Nanobody design against a Chitinophagaceae lipocalin-like domain

This site on a lipocalin-like domain-containing protein from Chitinophagaceae mixes greasy side chains with glutamines and lysines, mostly along beta strands. A binder had to cover the hydrophobic patches without leaving the polar groups unpartnered. Structures and outcomes here were all computed, with no measured affinities behind them.

Target: MNKIVGFLLLCCTFFACSKADMGGNMPHFSEGTYSGTFQRQNLTSSAGSAITLNFSAGNWHGSSTINKYPALCEGTYMMTSSTISFVNTCTWAPDFDWSLILEGTYEMTSYGDTIVLSKQQNMNTIDIYKLKRM

Starting nanobody, numbered sequentially: EVQLVESGGGLVQPGGSLRLSCAASGSLSNFVNMAWYRQAPGKGRELVAGIRKNGILDYADSVKGRFTISRDNAKNTLYLQMNSLRPEDTAVYYCAFSRINLELATLDVYWGQGTLVTVSS

Co-folded model of the target and the binder:
């Protein structure tokens, strides 16, 4: 069934709140293709991976330059005013760290034309996506 | 700049209790992680307990059931209640607060100077 981003657009049918869904620091998200980086950060530095993510009709797909860092592929997504939640619908072999699969809920914020997605995976590790619309 | 000052360390007998405090120079609301670490003599620094921005608590297996992490946002203070202390809990305890630098998309980590806890009879 097409569970399109339409419900998110329906929440914006109230004319009084047309610019920002809620008040404050709303992300400037629109569907389309984004390029950027992924970094898994801990108390030591880690290398970034260049990535591409496309968002269309409630679906996403993506790729990374470093295999399975992160593990992208494709799926569906849903948003609130401050989060984005991913479902990864691909099948994955158990030969790598599955916490690298893009899945679950990320905090979403904006800085200029950049969207930052972040999720703390465990006590020492936070995953950060830095995305710019292409 | 965020400054973190730990207090509450000291000498305590096995089975005793201590409460550590970590006072921050500014609001706690901007941090994605606030945590206690410890470093025992001759060992590496290890995570003890943490609070994530979304409220999820993390504890090392060695302290579960004995230690409780909490915060007071009005006082900008992170706490570690340590009960049923053991000699192996002897260490310098550090608080660490993490914040995402949105401009650089990097993690800024702020550390306190540490407070010594000695568990000995």
């Amino acid at each position: 069934m097409n569970k399109i981003v339409g419900f998110l657009l329906l929440c914006c049918t109230f004319f009084a709140c047309s610019k920002a869904d809620m008040g404050g620091n709303m992300p400037h998200f629109s569907e389309g293709t984004y390029s950027g980086t992924f970094q898994r950060q801990n108390l030591t530095s880690s290398a970034g991976s260049a990535i591409t993510l496309n968002f269309s009709a409630g679906n996403w797909h993506g790729s990374s330059t470093i295999n399975k860092y992160p593990a992208l592929c494709e799926g569906t997504y849903m948003m609130t005013s401050s989060t984005i939640s991913f479902v990864n619908t691909c099948t994955w072999a158990p030969d790598f760290d599955w916490s690298l699969i893009l899945e679950g809920t990320y905090e979403m914020t904006s800085y200029g034309d950049t969207i930052v997605l972040s999720k703390q995976q465990n006590m020492n590790t936070i995953d950060i996506y830095k995305l710019k619309r292409m | 700049e965020v400054q973190l000052v730990e207090s509450g360390g000291g000498l305590v007998q096995p089975g005793g209790s201590l409460r550590l405090s970590c006072a921050a120079s500014g609001s706690l609301s901007n941090f994605v992680n606030m945590a206690w670490y410890r470093q025992a003599p001759g060992k590496g620094r290890e995570l003890v307990a943490g609070i994530r921005k979304n409220g999820i608590l993390d504890y090392a297996d060695s302290v579960k059931g004995r230690f409780t992490i909490s915060r007071d946002n009005a006082k900008n203070t992170l706490y570690l209640q340590m009960n049923s202390l053991r000699p192996e809990d002897t260490a310098v305890y550090y608080c660490a607060f993490s914040r995402i630098n949105l401009e650089l998309a990097t993690l800024d980590v702020y550390w306190g100077q540490g407070t010594l806890v000695t568990v000995s009879s």

Round 1. N33Q and A105G were made in the starting design, the first template. CDR1's Asn33 had touched the target's Gln120 and hydrogen-bonded to its Met123 backbone, while CDR3's Ala105 met the target's Lys130. Predicted affinity rose, and this became the template. Gln33 hydrogen-bonded to Gln120, and Gly105 only grazed the surface. The new bond or the extra room may have helped.

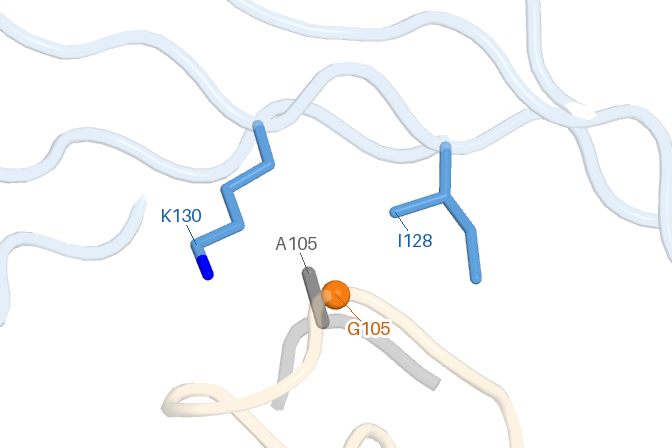
A105G near target Ile128 and Lys130, with the old side chain gray, the new orange and target residues blue. The close-ups each come from a single predicted structure, whose polar contacts are dashed; some don't hold up in repeat predictions, and the text doesn't count them.

Round 2. N30D and V32I in CDR1 came with I100V and L107A in CDR3. Asn30 had brushed the target's Thr109; Val32, Ile100 and Leu107 all leaned on its Ile126, and Leu107 also on its Gln41. The variant scored above the template and replaced it. Asp30 made no lasting contact, but Ile32 added the target's Ser118 and Lys119, Val100 moved to its Ile128, and Ala107 kept Ile126 while its backbone bonded to Gln41. Binder Leu102 gained backbone bonds too. Together, the mutations perhaps eased crowding around Ile126.

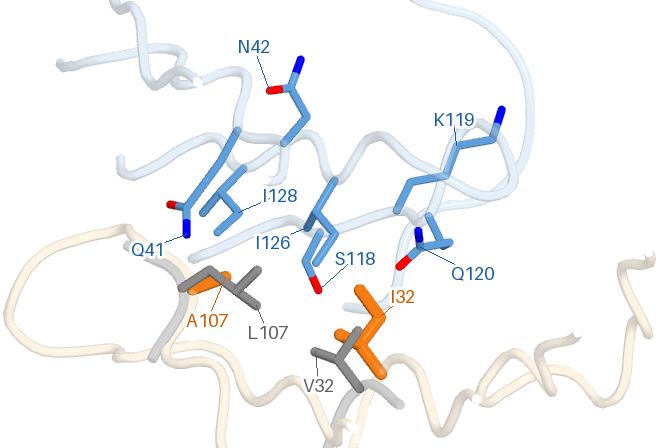
L107A and V32I among target Gln41, Ser118, Lys119 and Ile126.

Round 3. Q33S shortened a residue that by then lay against the target's Gln120 and bonded to its Met123 backbone. It was predicted to be helpful and joined the template. Ser33 hydrogen-bonded to Gln120 and touched Met123, while framework Tyr37 gained bonds to the target's Met123 backbone and Asn124. A short polar side chain probably let that loop settle closer.

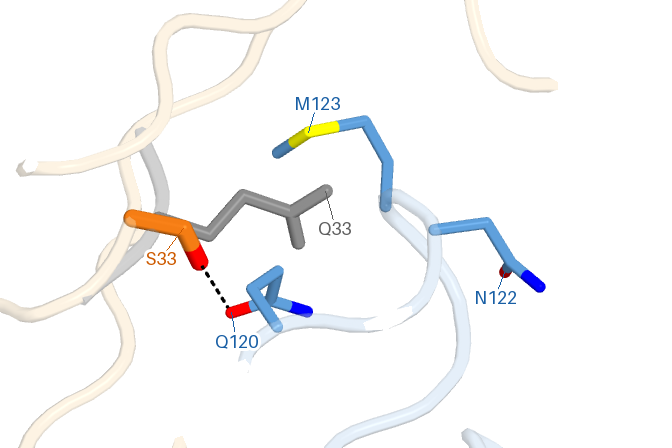
Q33S beside target Gln120, Asn122 and Met123.

Round 4. G105D added a carboxylate where glycine had skimmed the target's Gln39, Ile128 and Lys130. Predicted affinity fell sharply, so the glycine stayed. Asp105 bonded to the target's Thr37 and touched Gln39, but binder Val100 lost Ile128. The added bulk probably displaced CDR3, costing more than the hydrogen bond repaid.

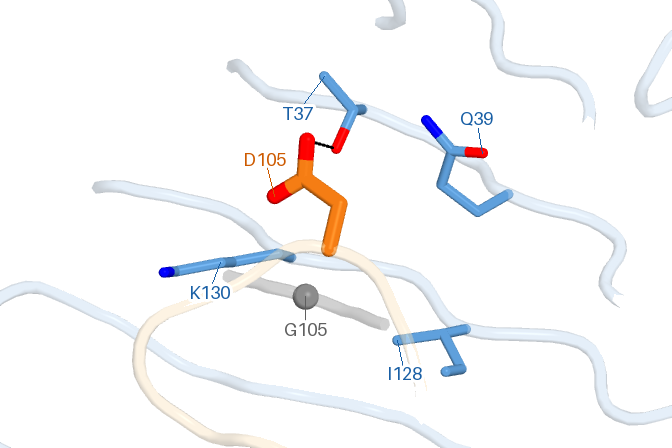
G105D near target Thr37, Gln39, Ile128 and Lys130.

Round 5. I32L and S33M replaced the isoleucine resting on the target's Ser118, Lys119 and Ile126, and the serine bonded to its Gln120. The pair ranked far lower and was dropped. Leu32 traded Ser118 and Lys119 for the target's Glu107, and Met33 kept contact without the hydrogen bond. Either change could explain the fall, which a new bond from binder Ser98 to Gln120 did not prevent.

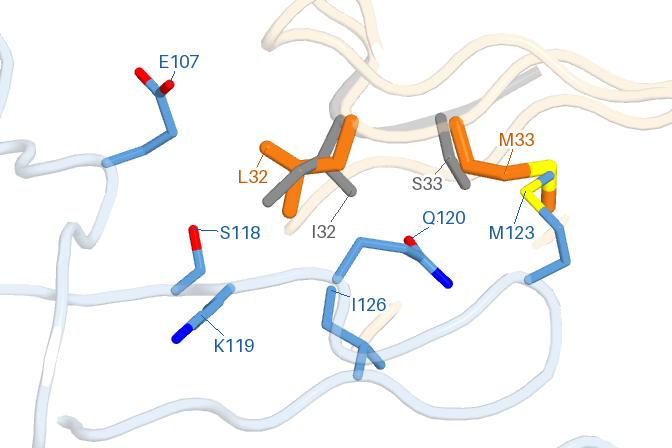
I32L and S33M with target Glu107, Ser118, Gln120 and Ile126.

Round 6. A35F in CDR1 accompanied L104E, T106K and A107H in CDR3. Ala35 had grazed the target's Met123, Leu104 its Lys130, and Thr106 its Gln39, Gln41 and Ile128; Ala107 held Gln41 and Ile126. By the model, this variant was much less likely to bind, and the template stood. No reliable complex emerged, so crowding by the larger residues was only a guess.

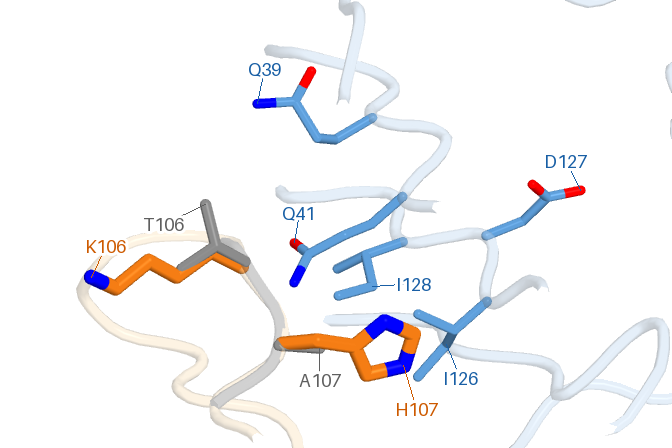
A107H and T106K laid onto the template's pose, near target Gln39, Gln41 and Ile126.

Round 7. I32L, I51R, L102I and A107Y spanned all three CDRs. Ile32 and Ala107 had shared the target's Ile126, Ile51 brushed its Met123, and Leu102 covered its Thr109 and Val116. The set scored far below the template and was discarded. Its placement was uncertain; a tyrosine may have been too large beside Ile126.

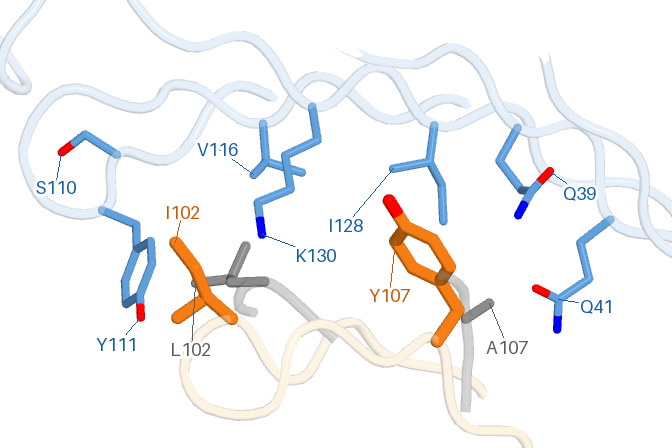
L102I and A107Y laid onto the template's pose, near target Gln41, Val116 and Lys130.

Round 8. I32N, R52N, E103D and A107M altered both Ile126 partners again, along with CDR2's Arg52, bonded to the target's Gln120 and Gln121 backbone, and Glu103, whose backbone bonded to its Lys130. They were predicted to be very harmful and were not kept. The model found no dependable arrangement. Asparagine plausibly lacked both isoleucine's greasy surface and arginine's reach.

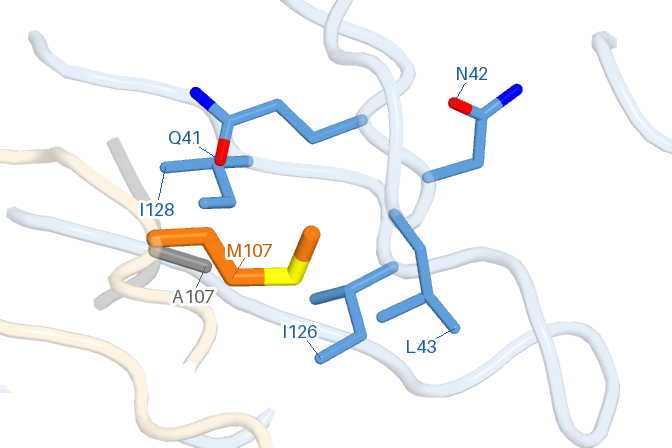
A107M near target Gln41, Leu43, Ile126 and Ile128.

Round 9. I51L swapped isomers at a CDR2 position that only brushed the target's Met123. The mutation was predicted to be harmless but no help, and Ile51 stayed. Leucine made the same faint contact, suggesting that this side chain contributed little directly.

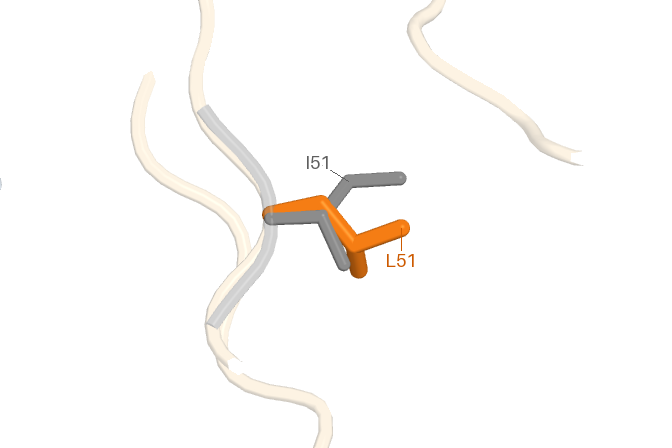
I51L, with no target residue close enough to draw.

Round 10. S33G and A35L removed the hydroxyl bonded to the target's Gln120 and enlarged an alanine that grazed its Met123. Predicted affinity dropped steeply, leaving the template unchanged. Both new residues made only glancing contact, and binder Tyr37 lost its bond to the Met123 backbone. Leucine apparently offered nothing to replace those bonds.

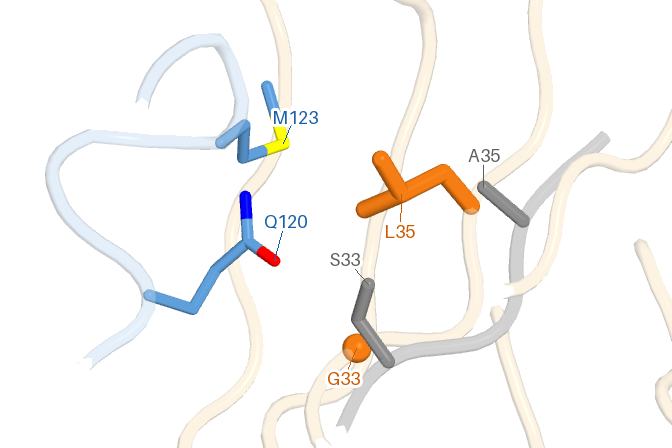
S33G and A35L beside target Gln120 and Met123.

Round 11. G50D, R52P, L102F and G105Q changed two glycines, lying near the target's Met123 and Ile128 respectively, plus the arginine bonded to its backbone and the leucine on its Thr109 and Val116. The variant ranked far lower and was set aside. It could not be docked convincingly. Proline could not supply arginine's hydrogen bonds, though any of the mutations might have mattered.

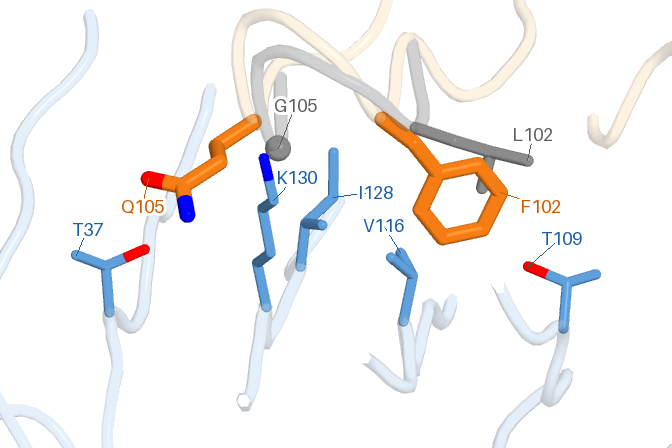
L102F and G105Q laid onto the template's pose, near target Thr109, Val116 and Lys130.

Round 12. I32V, M34L, E103Y and T106S were tried together. Ile32 had spanned the target's Ser118, Lys119 and Ile126, Glu103 bonded through its backbone to the target's Lys130, and Met34 and Thr106 touched only lightly. Binding became much less likely, by the model, and none was retained. Tyr103 kept the backbone bond, and Leu34 and Ser106 remained peripheral, but Val32 reached only Ile126. Binder Ser33 lost its Gln120 bond and Ala107 its Ile126 contact, suggesting a wider loosening.

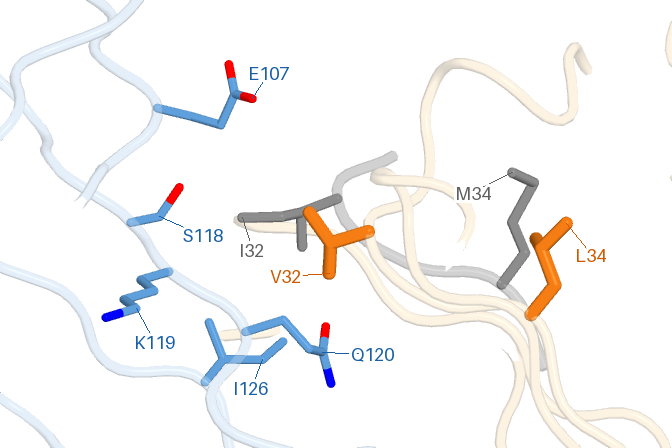
I32V and M34L near target Ser118, Lys119, Gln120 and Ile126.

Round 13. A35D, I51R, D58N and L104V were combined. CDR2's Asp58 had rested against the target's Met123, which Ala35 and Ile51 grazed, while Leu104 skimmed its Lys130. The variant scored far below the template, which remained. With no trustworthy pose, contacts offered no explanation, though charges at the usually inward-facing positions 35 and 51 could have strained the nanobody.

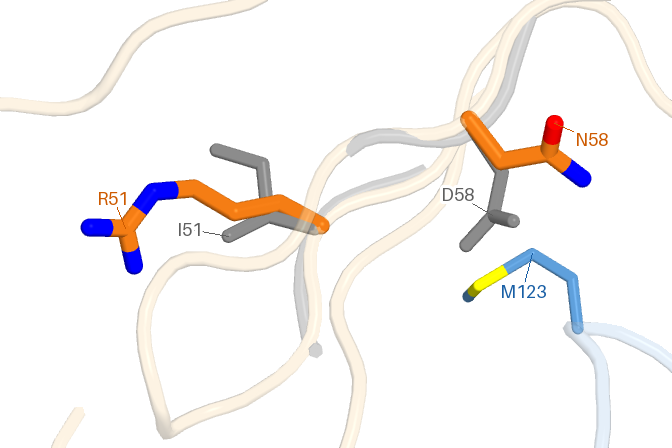
D58N and I51R laid onto the template's pose, near target Met123.

Round 14. I32V, V100I and A107L restored starting residues in place of those covering the target's Ile126 and Ile128, while S33M replaced the serine bonded to its Gln120. Predicted affinity fell a long way, and the set was dropped. Ile100 and Leu107 both pressed on Ile126, Val32 nearly lost contact, and Met33 touched only Met123. Binder Tyr37, Arg52 and Leu102 each lost hydrogen bonding, as though bulkier residues had propped the surfaces apart.

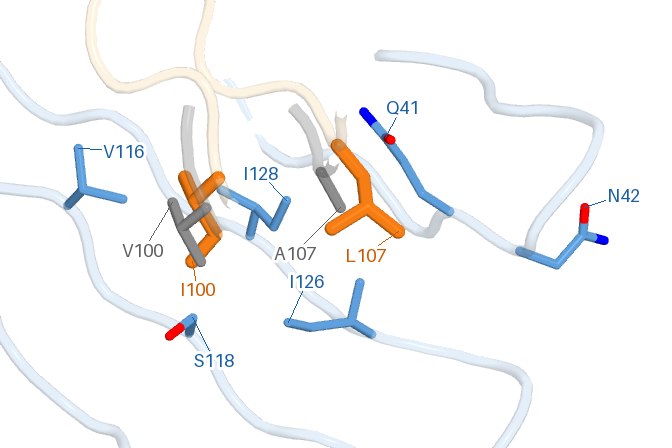
A107L and V100I near target Gln41, Ile126 and Ile128.

Round 15. G50W, K53N, V100Y and G105M replaced both lightly touching glycines, the CDR2 lysine against the target's Glu107, and the valine on its Ile128. The combination was predicted to be severely harmful and went no further. Its binding mode was unresolved; excess bulk or the loss of a positive charge near Glu107 may have contributed.

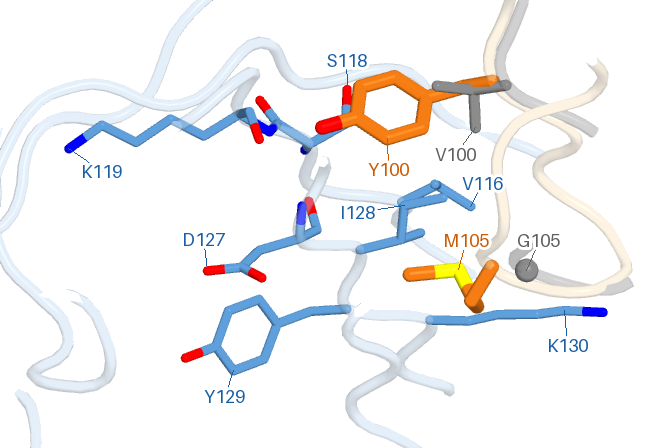
V100Y and G105M laid onto the template's pose, near target Val116, Ile128 and Lys130.

Round 16. I32V, V100I and A107L returned, now with S33W, again replacing the partners of the target's Ile126, Ile128 and Gln120. This variant ranked far below the template and was not adopted. Trp33 touched Gln120 and Met123 without hydrogen bonding, Leu107 lacked the backbone bond to the target's Gln41, and binder Tyr37 lost its bonds to Met123 and Asn124. Added hydrophobic contact seemingly failed to repay the polar losses.

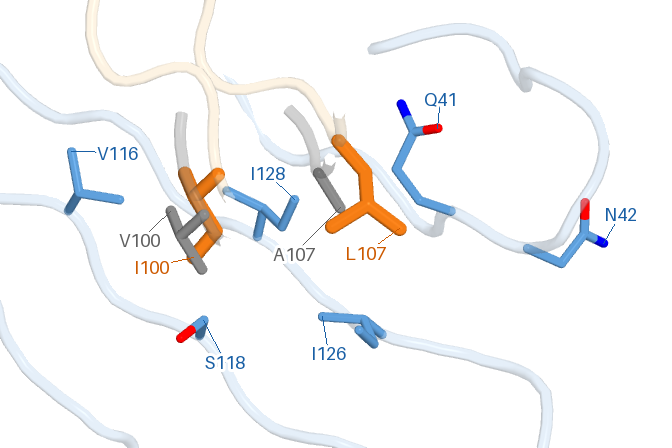
A107L and V100I near target Gln41, Ser118, Ile126 and Ile128.

The best design came from round 3 and carried N30D, V32I, N33S, I100V, A105G and L107A. It ranked far above the start, with a confidently predicted interface.

Final nanobody: EVQLVESGGGLVQPGGSLRLSCAASGSLSDFISMAWYRQAPGKGRELVAGIRKNGILDYADSVKGRFTISRDNAKNTLYLQMNSLRPEDTAVYYCAFSRVNLELGTADVYWGQGTLVTVSS

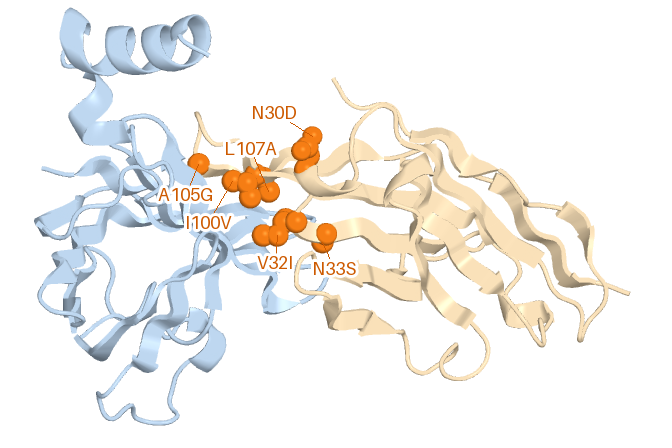
The final complex, target pale blue and binder pale orange, with side chains that differ from the start as orange spheres.

For this target, the predictions favored a close fit that preserved hydrogen bonds. The binder's Ile32, Val100 and Ala107 covered the target's Ile126 and Ile128 with modest hydrophobic side chains, and its Leu102 covered Thr109 and Val116. Backbone groups at binder positions 102, 103 and 107 secured the target's Lys130 and Gln41. Along the target's stretch from Gln120 to Asn124, the model preferred a small polar Ser33, with Arg52 and Tyr37 supplying further bonds and Leu47 and Asp58 flanking Met123. Binder Lys53 sat against the target's Glu107.

The predictions argued against aspartate in place of binder Gly105 and, more tentatively, against bulk at positions 33, 35, 50, 100, 105 and 107, or replacing Ile32 or Arg52. Only Q33S, G105D and the neutral I51L were tested alone, so the other preferences rest on combined mutations.